Biochemist: Our target is a DUF6894 domain-containing protein from an unclassified Mesorhizobium, and the binder is an antibody Fv. Residues are numbered sequentially along each chain.
Target sequence: MALYYFDVDDNGTFYPDDEGTECDTFDQVKEEATRALVEIIKDSLPYGDRHKLVIKVREDGGAIVLRASII
Starting VH and VL: VH: QVQLVQSGAEVKKPGASVKVSCKASGYTFTSGTIGWFRQAPGQGLEWIGDINPRSGKQNYNEIFKGKATMTADTSTNTAYMELSSLRSEDTAVYYCSRATSTARFEYWGQGTLVTVSS VL: DIQMTQRPDSLSASVGDRVTMSCKSSQSSNEFIVLEFDLTWYQQKPGQPPKLLIYWFDELASGVPDRFSGSGSGTDFTFTISSLQPEDIATYYCQNDEYPYRTFGQGTKVEIK

The predicted pose of the binder on its target:
Amino acid sequence: MALYYFDVDDNGTFYPDDEGTECDTFDQVKEEATRALVEIIKDSLPYGDRHKLVIKVREDGGAIVLRASII
Amino acid sequence: QVQLVQSGAEVKKPGASVKVSCKASGYTFTSGTIGWFRQAPGQGLEWIGDINPRSGKQNYNEIFKGKATMTADTSTNTAYMELSSLRSEDTAVYYCSRATSTARFEYWGQGTLVTVSS
Amino acid sequence: DIQMTQRPDSLSASVGDRVTMSCKSSQSSNEFIVLEFDLTWYQQKPGQPPKLLIYWFDELASGVPDRFSGSGSGTDFTFTISSLQPEDIATYYCQNDEYPYRTFGQGTKVEIK
């Protein structure tokens, strides 16, 4: 079990995750990043222009370990 | 200024153990993961494992499981990597490195040469 | 189990030449949502620790001259020195960082003619 932070970069506007989420496996980290992307996109409909949305996942040590984005 | 200072060179016989230290300064020791790497003479870099000093979480390259043991002492800001049952093919320079929030493994120790010979 | 294949193993060029090397991972994805791991380039001179030059494919590390650049995404990555200098003699390594595991390419040795 480790703590991961899911920062959002939405068209250049940065939204840091100050709380974090505990995950048992890195597969859970991938799932959480994917879920966050889908939920943000769902709440942004209708999606008019191309939206540059990236979830940047940090480990509990500050390093970015994963980027999740939508094509 | 971030610094990682490693212990000095070691010469060991086959079957012995060695413990390499990596003293960190210039940053909050618990804010970054410490990685351990090796490089045999004339060869490329190889990842051994890493340790998170805050949580104690460790990840090992499968080929080093049971061979390498990593620890971190937050009271002295020092990471350690111990190799057991040394063989001649363990002769290498061993590096510690610290990951940052913007880049993985941006800061490196100077390296510790471990020579295993009879 | 990602493998990183670096090409060429070595190269020789003149001062001022444009130098290019590649790194290819065995990983692939064709999903709607793209998951990417850090891909870094290191320079290593004899007797020295590796020096980080490029992270996240194309981000230049602090203090690194802008003649160094990276490009690519997914599985195919390129590192370029736009105008080779004498001090750029070194071995260059790519590293894929599929957390928590880290895999290096075998290195590309750069020499001056």
How does this design sit?

Structural biologist: Mostly through VL. Its CDR-L1 runs along the target strand from Val65 to Ile70, with backbone-to-backbone hydrogen bonds from VL Phe32, Val34 and Glu36 to target Ile71, Ser69 and Arg67. VL Leu35 and Phe37 pack on target Lys30 and Leu66, VL Trp56 covers target Ile64 and Arg67, and VL Glu98 forms a salt bridge with target Lys30. VH adds polar contacts to target Glu59 and Asp60. Structures and binding calls alike are computed, the calls from interface scores on predicted models; nothing here is measured.

Biochemist: Take VH A99P, in CDR-H3. Is its effect on binding increased, decreased or unchanged?

Structural biologist: Unchanged, by prediction, so the starting design stays the best design so far. Neither Ala99 nor Pro99 has a steady target contact, which may be why little happens. Two outlying contacts do go: VH Lys57 on target Ala2, and the VL Tyr99 hydrogen bond to target Glu59.

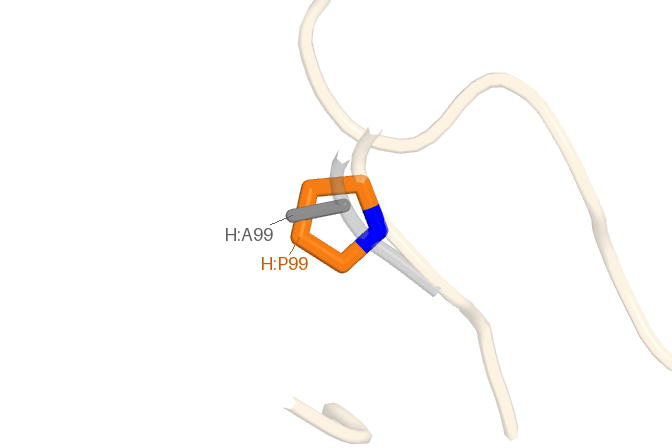
Close-up of VH A99P, old side chain gray and new one orange; target residues are blue in these views, but none is close enough to be drawn here. Dashes in these pictures mark polar contacts in a single prediction; the text counts only contacts that most of the models share.

Biochemist: Next, a triple mutant in CDR-L1: VL L35P, E36Y and F37Y. Is it a weaker or stronger partner for the target?

Structural biologist: Weaker, it appears, and by a large predicted margin; it is dropped. Leu35 and Phe37 pack on the target and Glu36 pairs with Arg67 through its backbone, whereas the mutant gives no pose the model trusts. Proline's rigid backbone may suit this strand-like stretch poorly, but the three mutations can't be separated.

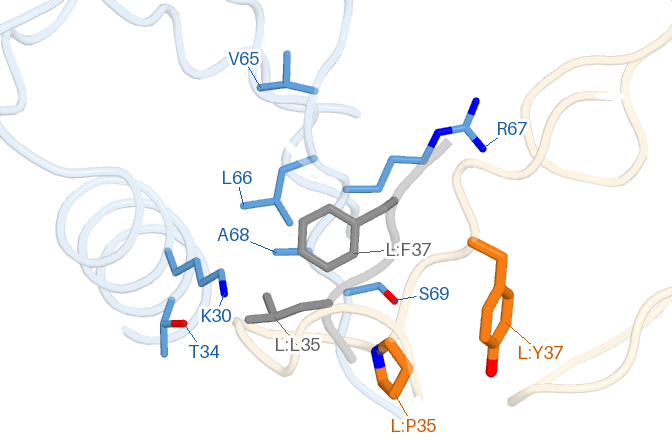
Close-up of VL L35P and F37Y, with target Lys30, Thr34, Val65, Leu66, Arg67, Ala68 and Ser69.

Biochemist: Would VH S101E in CDR-H3, VL L35F in CDR-L1 and VL D97F in CDR-L3 together leave the binder binding any differently from the best design so far?

Structural biologist: Yes, much more strongly, by prediction, and all three are carried forward. Phe35 keeps Leu35's packing on target Lys30, Leu66 and Ala68, and its larger aromatic face may cover them better. Glu101 only grazes target Gly62 and Ala63, and Phe97 has no steady contact. The contacts don't show which mutation deserves the credit.

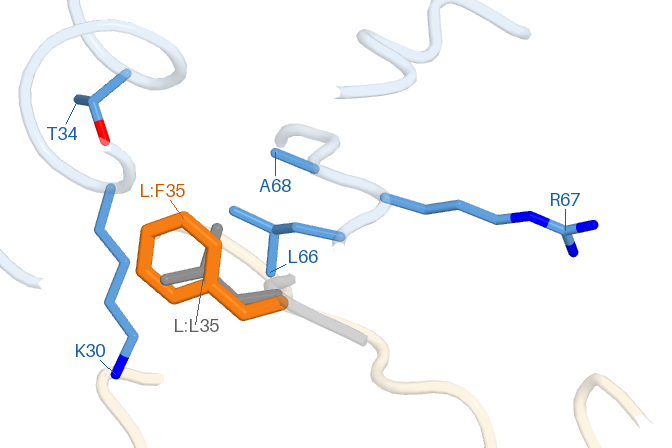
Close-up of VL L35F, with target Lys30, Thr34, Leu66, Arg67 and Ala68.

Biochemist: I was wondering whether VL F37W, in CDR-L1, makes this a weaker binder of the target.

Structural biologist: Yes, a much weaker one, by prediction, so Phe37 stays. Phe37 packs on target Phe26, Lys30 and Leu66; with Trp37 the model finds no reliable pose. Tryptophan is also aromatic, so the likelier problem is its extra bulk.

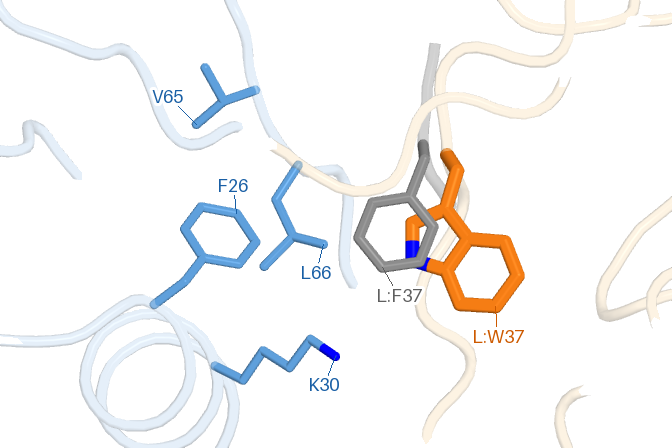
Close-up of VL F37W, with target Phe26, Lys30, Val65 and Leu66.

Biochemist: What's the verdict on VL W56D, in CDR-L2?

Structural biologist: Unfavourable, with far weaker predicted binding; Trp56 stays. It packs on target Ile64, Leu66 and Arg67, and the Asp56 mutant has no dependable pose. Aspartate could attract Arg67, but it is probably too small and polar to replace that broad greasy cover.

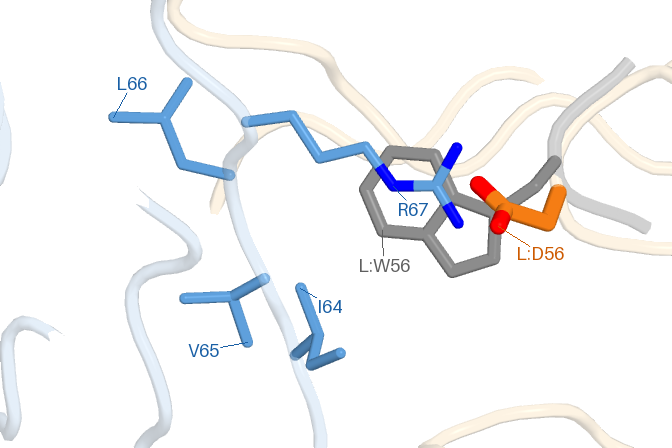
Close-up of VL W56D, with target Ile64, Val65, Leu66 and Arg67.

Biochemist: Back to CDR-L1. Is VL F37L bad news for binding?

Structural biologist: Yes, it's bad news: predicted binding is far weaker, and the mutant is dropped. Leu37 loses steady contact with target Phe26, Lys30 and Leu66, perhaps because it is smaller and lacks the flat ring. VL Glu36 gains a salt bridge with target Arg67, and VL Tyr99 a hydrogen bond to target Glu59, yet neither makes up for it.

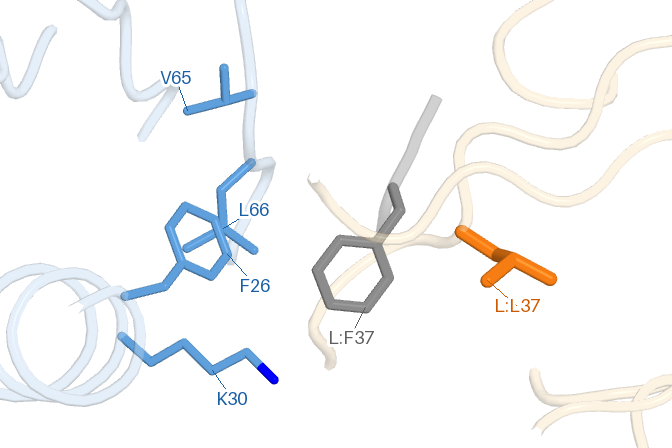
Close-up of VL F37L, with target Phe26, Lys30, Val65 and Leu66.

Biochemist: Consider VL F35N and F37Y in CDR-L1 with VL E98D in CDR-L3. Increased, decreased or unchanged binding?

Structural biologist: Decreased, by a large predicted margin, so none is kept. Phe35 and Phe37 lose their packing, Glu98 loses its salt bridge with target Lys30, and the pose shifts. VH Asn52 and Arg54 now engage target Asp60, without rescuing the prediction. Polar Asn35 is a poor match for a greasy patch, though the mutations are not separated.

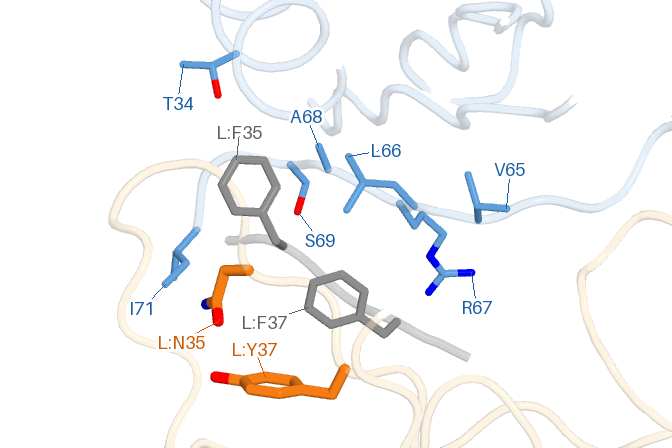
Close-up of VL F35N and F37Y, with target Thr34, Val65, Leu66, Arg67, Ala68, Ser69 and Ile71.

Biochemist: Is the VL W56Y mutant, in CDR-L2, a weaker or stronger partner?

Structural biologist: Weaker, it appears, again by a wide predicted margin, and Trp56 stays. Its packing on target Ile64, Leu66 and Arg67 gives way to a mutant with no trustworthy pose. Tyrosine keeps an aromatic ring, so the site may need tryptophan's greater surface.

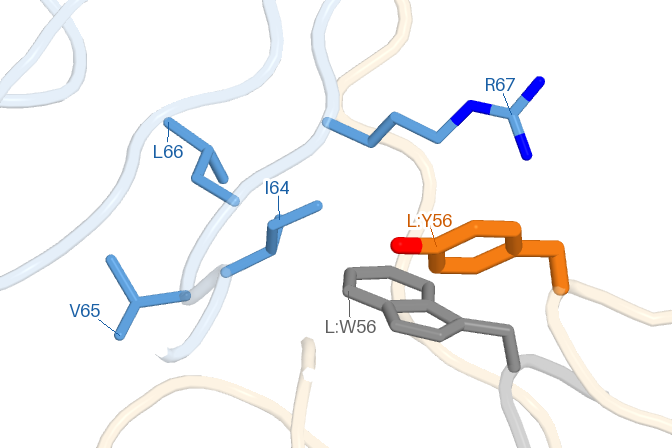
Close-up of VL W56Y, with target Ile64, Val65, Leu66 and Arg67.

Biochemist: Would VL F32V, I33F and F35L, all in CDR-L1, leave the binder binding any differently?

Structural biologist: Yes, much more weakly, by prediction; all three are dropped. Leu35, the starting residue, still packs on target Lys30, Leu66 and Ala68. But Val32 loses the backbone pairing with target Ile71, Phe33 loses Ile33's packing on target Thr34, Leu37 and Ile70, and the pose shifts. Phe33 may be too bulky for that spot, though this trio can't prove it.

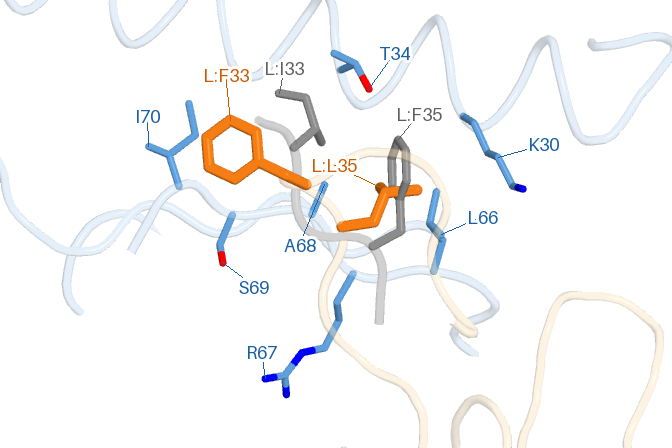
Close-up of VL I33F and F35L, with target Lys30, Thr34, Leu66, Arg67, Ala68, Ser69 and Ile70.

Biochemist: Does combining VL I33F, F35D and F37L, also in CDR-L1, make this a weaker binder?

Structural biologist: Yes, far weaker, by prediction, and nothing is kept. Phe33 and Leu37 have no steady contact, and Asp35 just brushes target Arg67. The shifted pose also loses the backbone pairings of VL Phe32 and Glu36 and the VL Glu98 salt bridge. A small charged residue at 35 can't supply phenylalanine's greasy packing, a likely part of the loss.

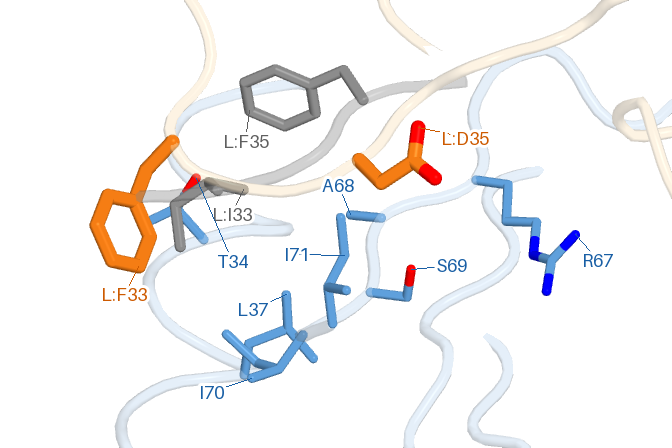
Close-up of VL I33F and F35D, with target Thr34, Leu37, Arg67, Ala68, Ser69, Ile70 and Ile71.

Biochemist: What's the verdict on VH E101R, in CDR-H3?

Structural biologist: Unfavourable, with weaker predicted binding, though not a collapse; Glu101 stays. Glu101 lightly touches target Gly62 and Ala63, and Arg101 only Ala63. The charge is reversed, but such faint contacts don't explain the drop.

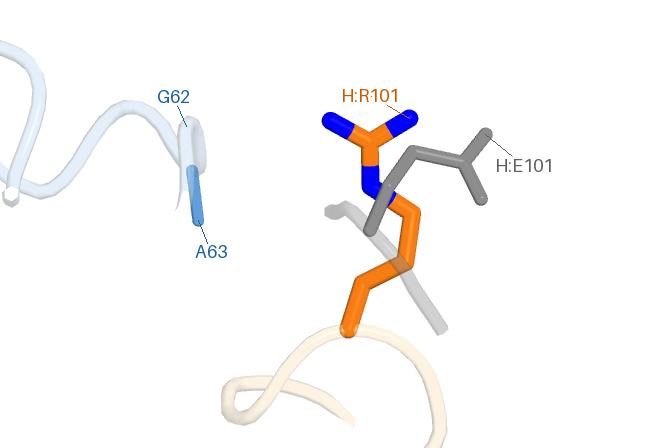
Close-up of VH E101R, with target Gly62 and Ala63.

Biochemist: Is VL V34Y, in CDR-L1, bad news for binding?

Structural biologist: Yes, it's bad news, with far weaker predicted binding, so Val34 stays. Oddly, Tyr34 keeps the backbone pairing with target Ser69 and the packing on target Ile71, and VL Glu36 even gains a salt bridge with target Arg67. The contacts don't explain the loss; tyrosine's rigid bulk is only a possible cause.

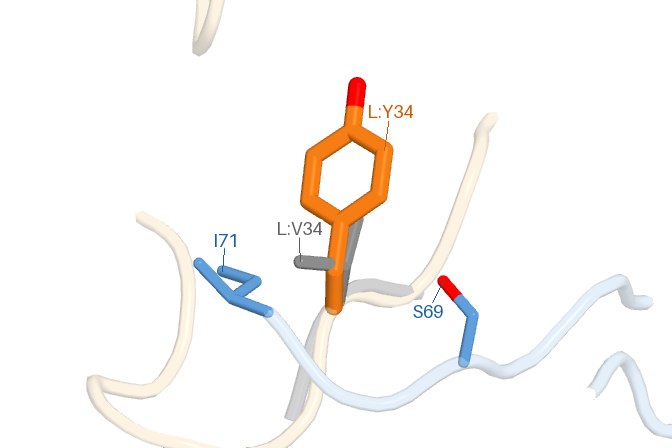
Close-up of VL V34Y, with target Ser69 and Ile71.

Biochemist: Now VL F32Y in CDR-L1 with VL E98L and Y99G in CDR-L3. Increased, decreased or unchanged?

Structural biologist: Decreased, by prediction, and the trio is dropped. Tyr32 keeps the backbone pairing with target Ile71. Leu98 swaps the salt bridge with target Lys30 for packing on target Phe26. Gly99 has no side chain to pack on target Tyr4 and Val65, leaving a hydrogen bond from its backbone to Tyr4. VL Phe37 also loses its packing. Losing the tyrosine ring may contribute, but the trio hides each share.

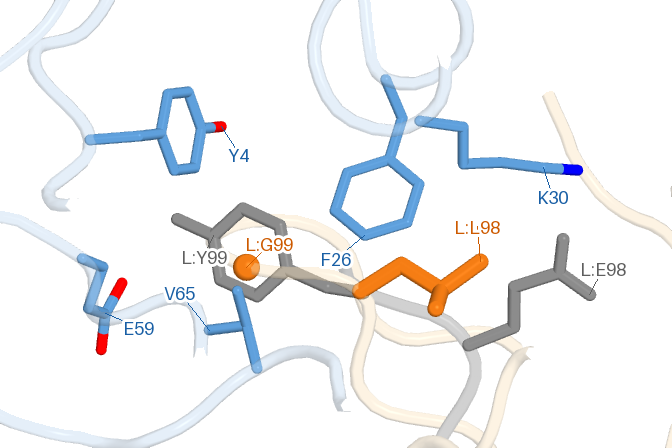
Close-up of VL E98L and Y99G, with target Tyr4, Phe26, Lys30, Glu59 and Val65.

Biochemist: Is the mutant with VL F35W, E36P and F37I, in CDR-L1, a weaker or stronger partner?

Structural biologist: Weaker, it appears, by a large predicted margin; it is dropped. The packing of Phe35 and Phe37 and the backbone pairing of Glu36 with target Arg67 give way to no credible pose. Proline lacks a backbone N–H, which may upset that pairing, but the trio doesn't isolate it.

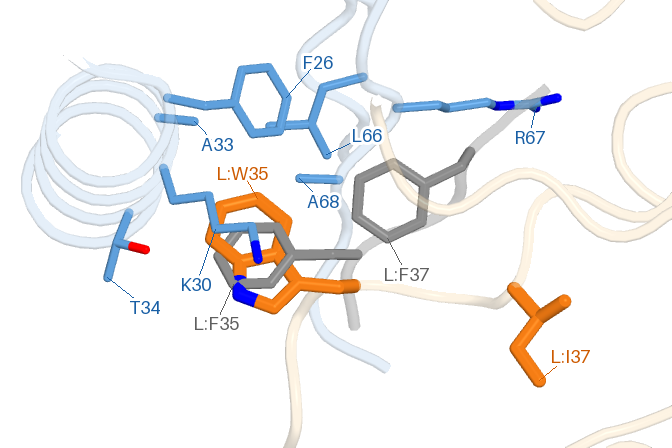
Close-up of VL F35W and F37I, with target Phe26, Lys30, Ala33, Thr34, Leu66, Arg67 and Ala68.

Biochemist: Would VL V34I, F35G and F37Y, again in CDR-L1, leave binding any different?

Structural biologist: Yes, much weaker, by prediction, so none is kept. Ile34 packs on target Ser69 and Ile70 but loses the backbone pairing, Gly35 scarcely meets Arg67, and Tyr37 has no steady contact. The pose shifts too. Glycine offers no side chain to cover the patch, probably one cause among several.

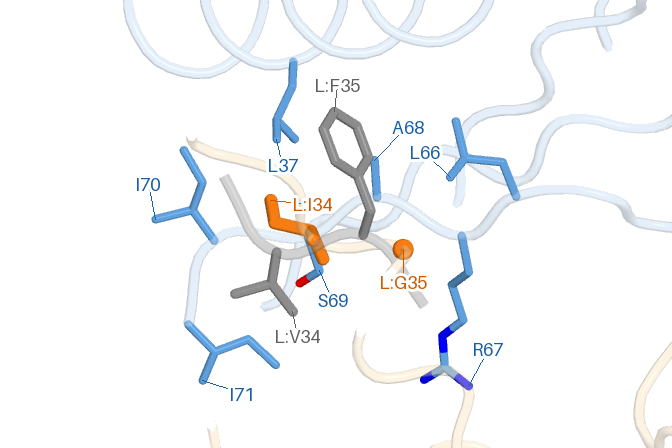
Close-up of VL V34I and F35G, with target Leu37, Leu66, Arg67, Ala68, Ser69, Ile70 and Ile71.

Biochemist: Does VL E31P, early in CDR-L1, make this a weaker binder?

Structural biologist: Not weaker; stronger, in fact, by prediction, and Pro31 is carried forward. Both residues only skim target Ile71, so the contacts don't explain the gain. Removing a charge near a greasy residue may help.

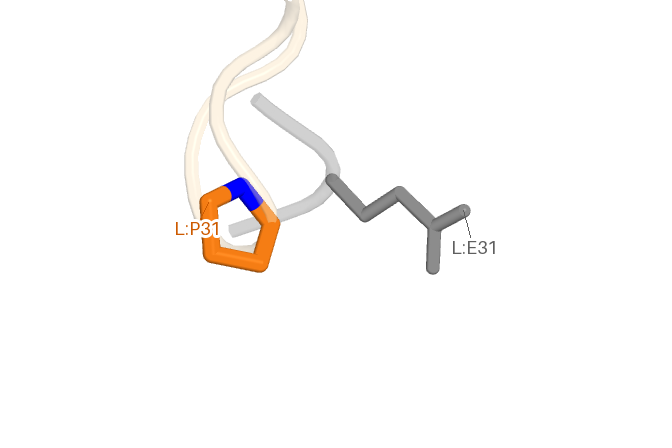
Close-up of VL E31P, with no target residue close enough to be drawn.

Biochemist: What's the verdict on VL V34K, in CDR-L1?

Structural biologist: Favourable: predicted binding improves, and Lys34 is carried forward. Like Val34, it pairs with target Ser69 through its backbone and packs on target Ile71. Perhaps its long, flexible chain covers Ile71 while its charge stays in water, but the listed contacts don't show why it is better.

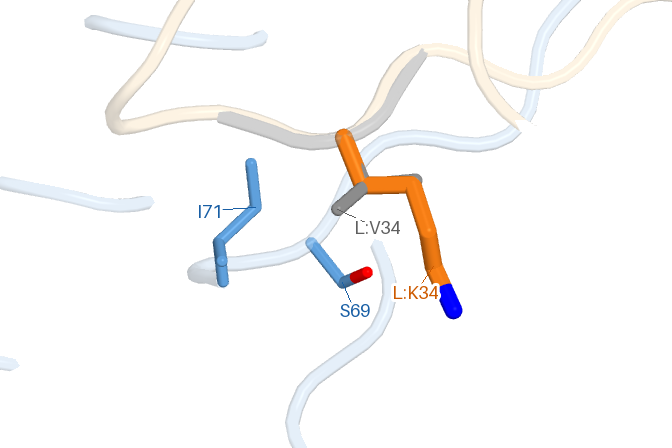
Close-up of VL V34K, with target Ser69 and Ile71.

Biochemist: So which design finishes as the overall best?

Structural biologist: That last one, with VH S101E and VL E31P, V34K, L35F and D97F. It is predicted to bind far more strongly than the start.
Final VH and VL: VH: QVQLVQSGAEVKKPGASVKVSCKASGYTFTSGTIGWFRQAPGQGLEWIGDINPRSGKQNYNEIFKGKATMTADTSTNTAYMELSSLRSEDTAVYYCSRATETARFEYWGQGTLVTVSS VL: DIQMTQRPDSLSASVGDRVTMSCKSSQSSNPFIKFEFDLTWYQQKPGQPPKLLIYWFDELASGVPDRFSGSGSGTDFTFTISSLQPEDIATYYCQNFEYPYRTFGQGTKVEIK

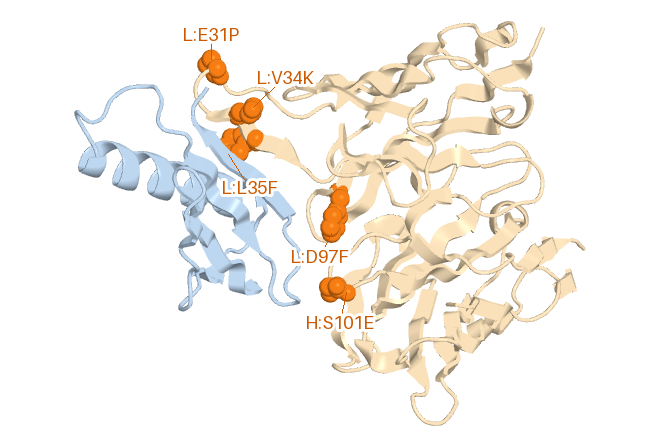
The whole final complex, target pale blue and binder pale orange, with the side chains that differ from the start as orange spheres.

Biochemist: What does this target want from a binder?

Structural biologist: The predictions favor a CDR-L1 that pairs with the target's strand through the backbones of VL 32, 34 and 36, and fills the groove beside it with greasy side chains. VL 37 wants phenylalanine: tryptophan and leucine each fail alone. VL 35 wants a greasy residue, probably phenylalanine; asparagine, aspartate and glycine appear only in failed combinations. VL 56 wants tryptophan, since tyrosine and aspartate both fail. VL 34 favors lysine over valine, and tyrosine does badly. VL Ile33 and Tyr99 look worth keeping, on evidence from combinations only.

In the final model, VL Glu36 and Glu59 form salt bridges with target Arg67. Such charge pairs look like support, since gaining the Glu36 bridge never rescued a poor mutant. VL Glu98 is less clear, as it now lies near target Asp27, a like charge. At VH 101, glutamate is favored over arginine. Above all, avoid prolines within VL 35 to 36 and polar or undersized replacements in the greasy core, remembering that all of this is prediction.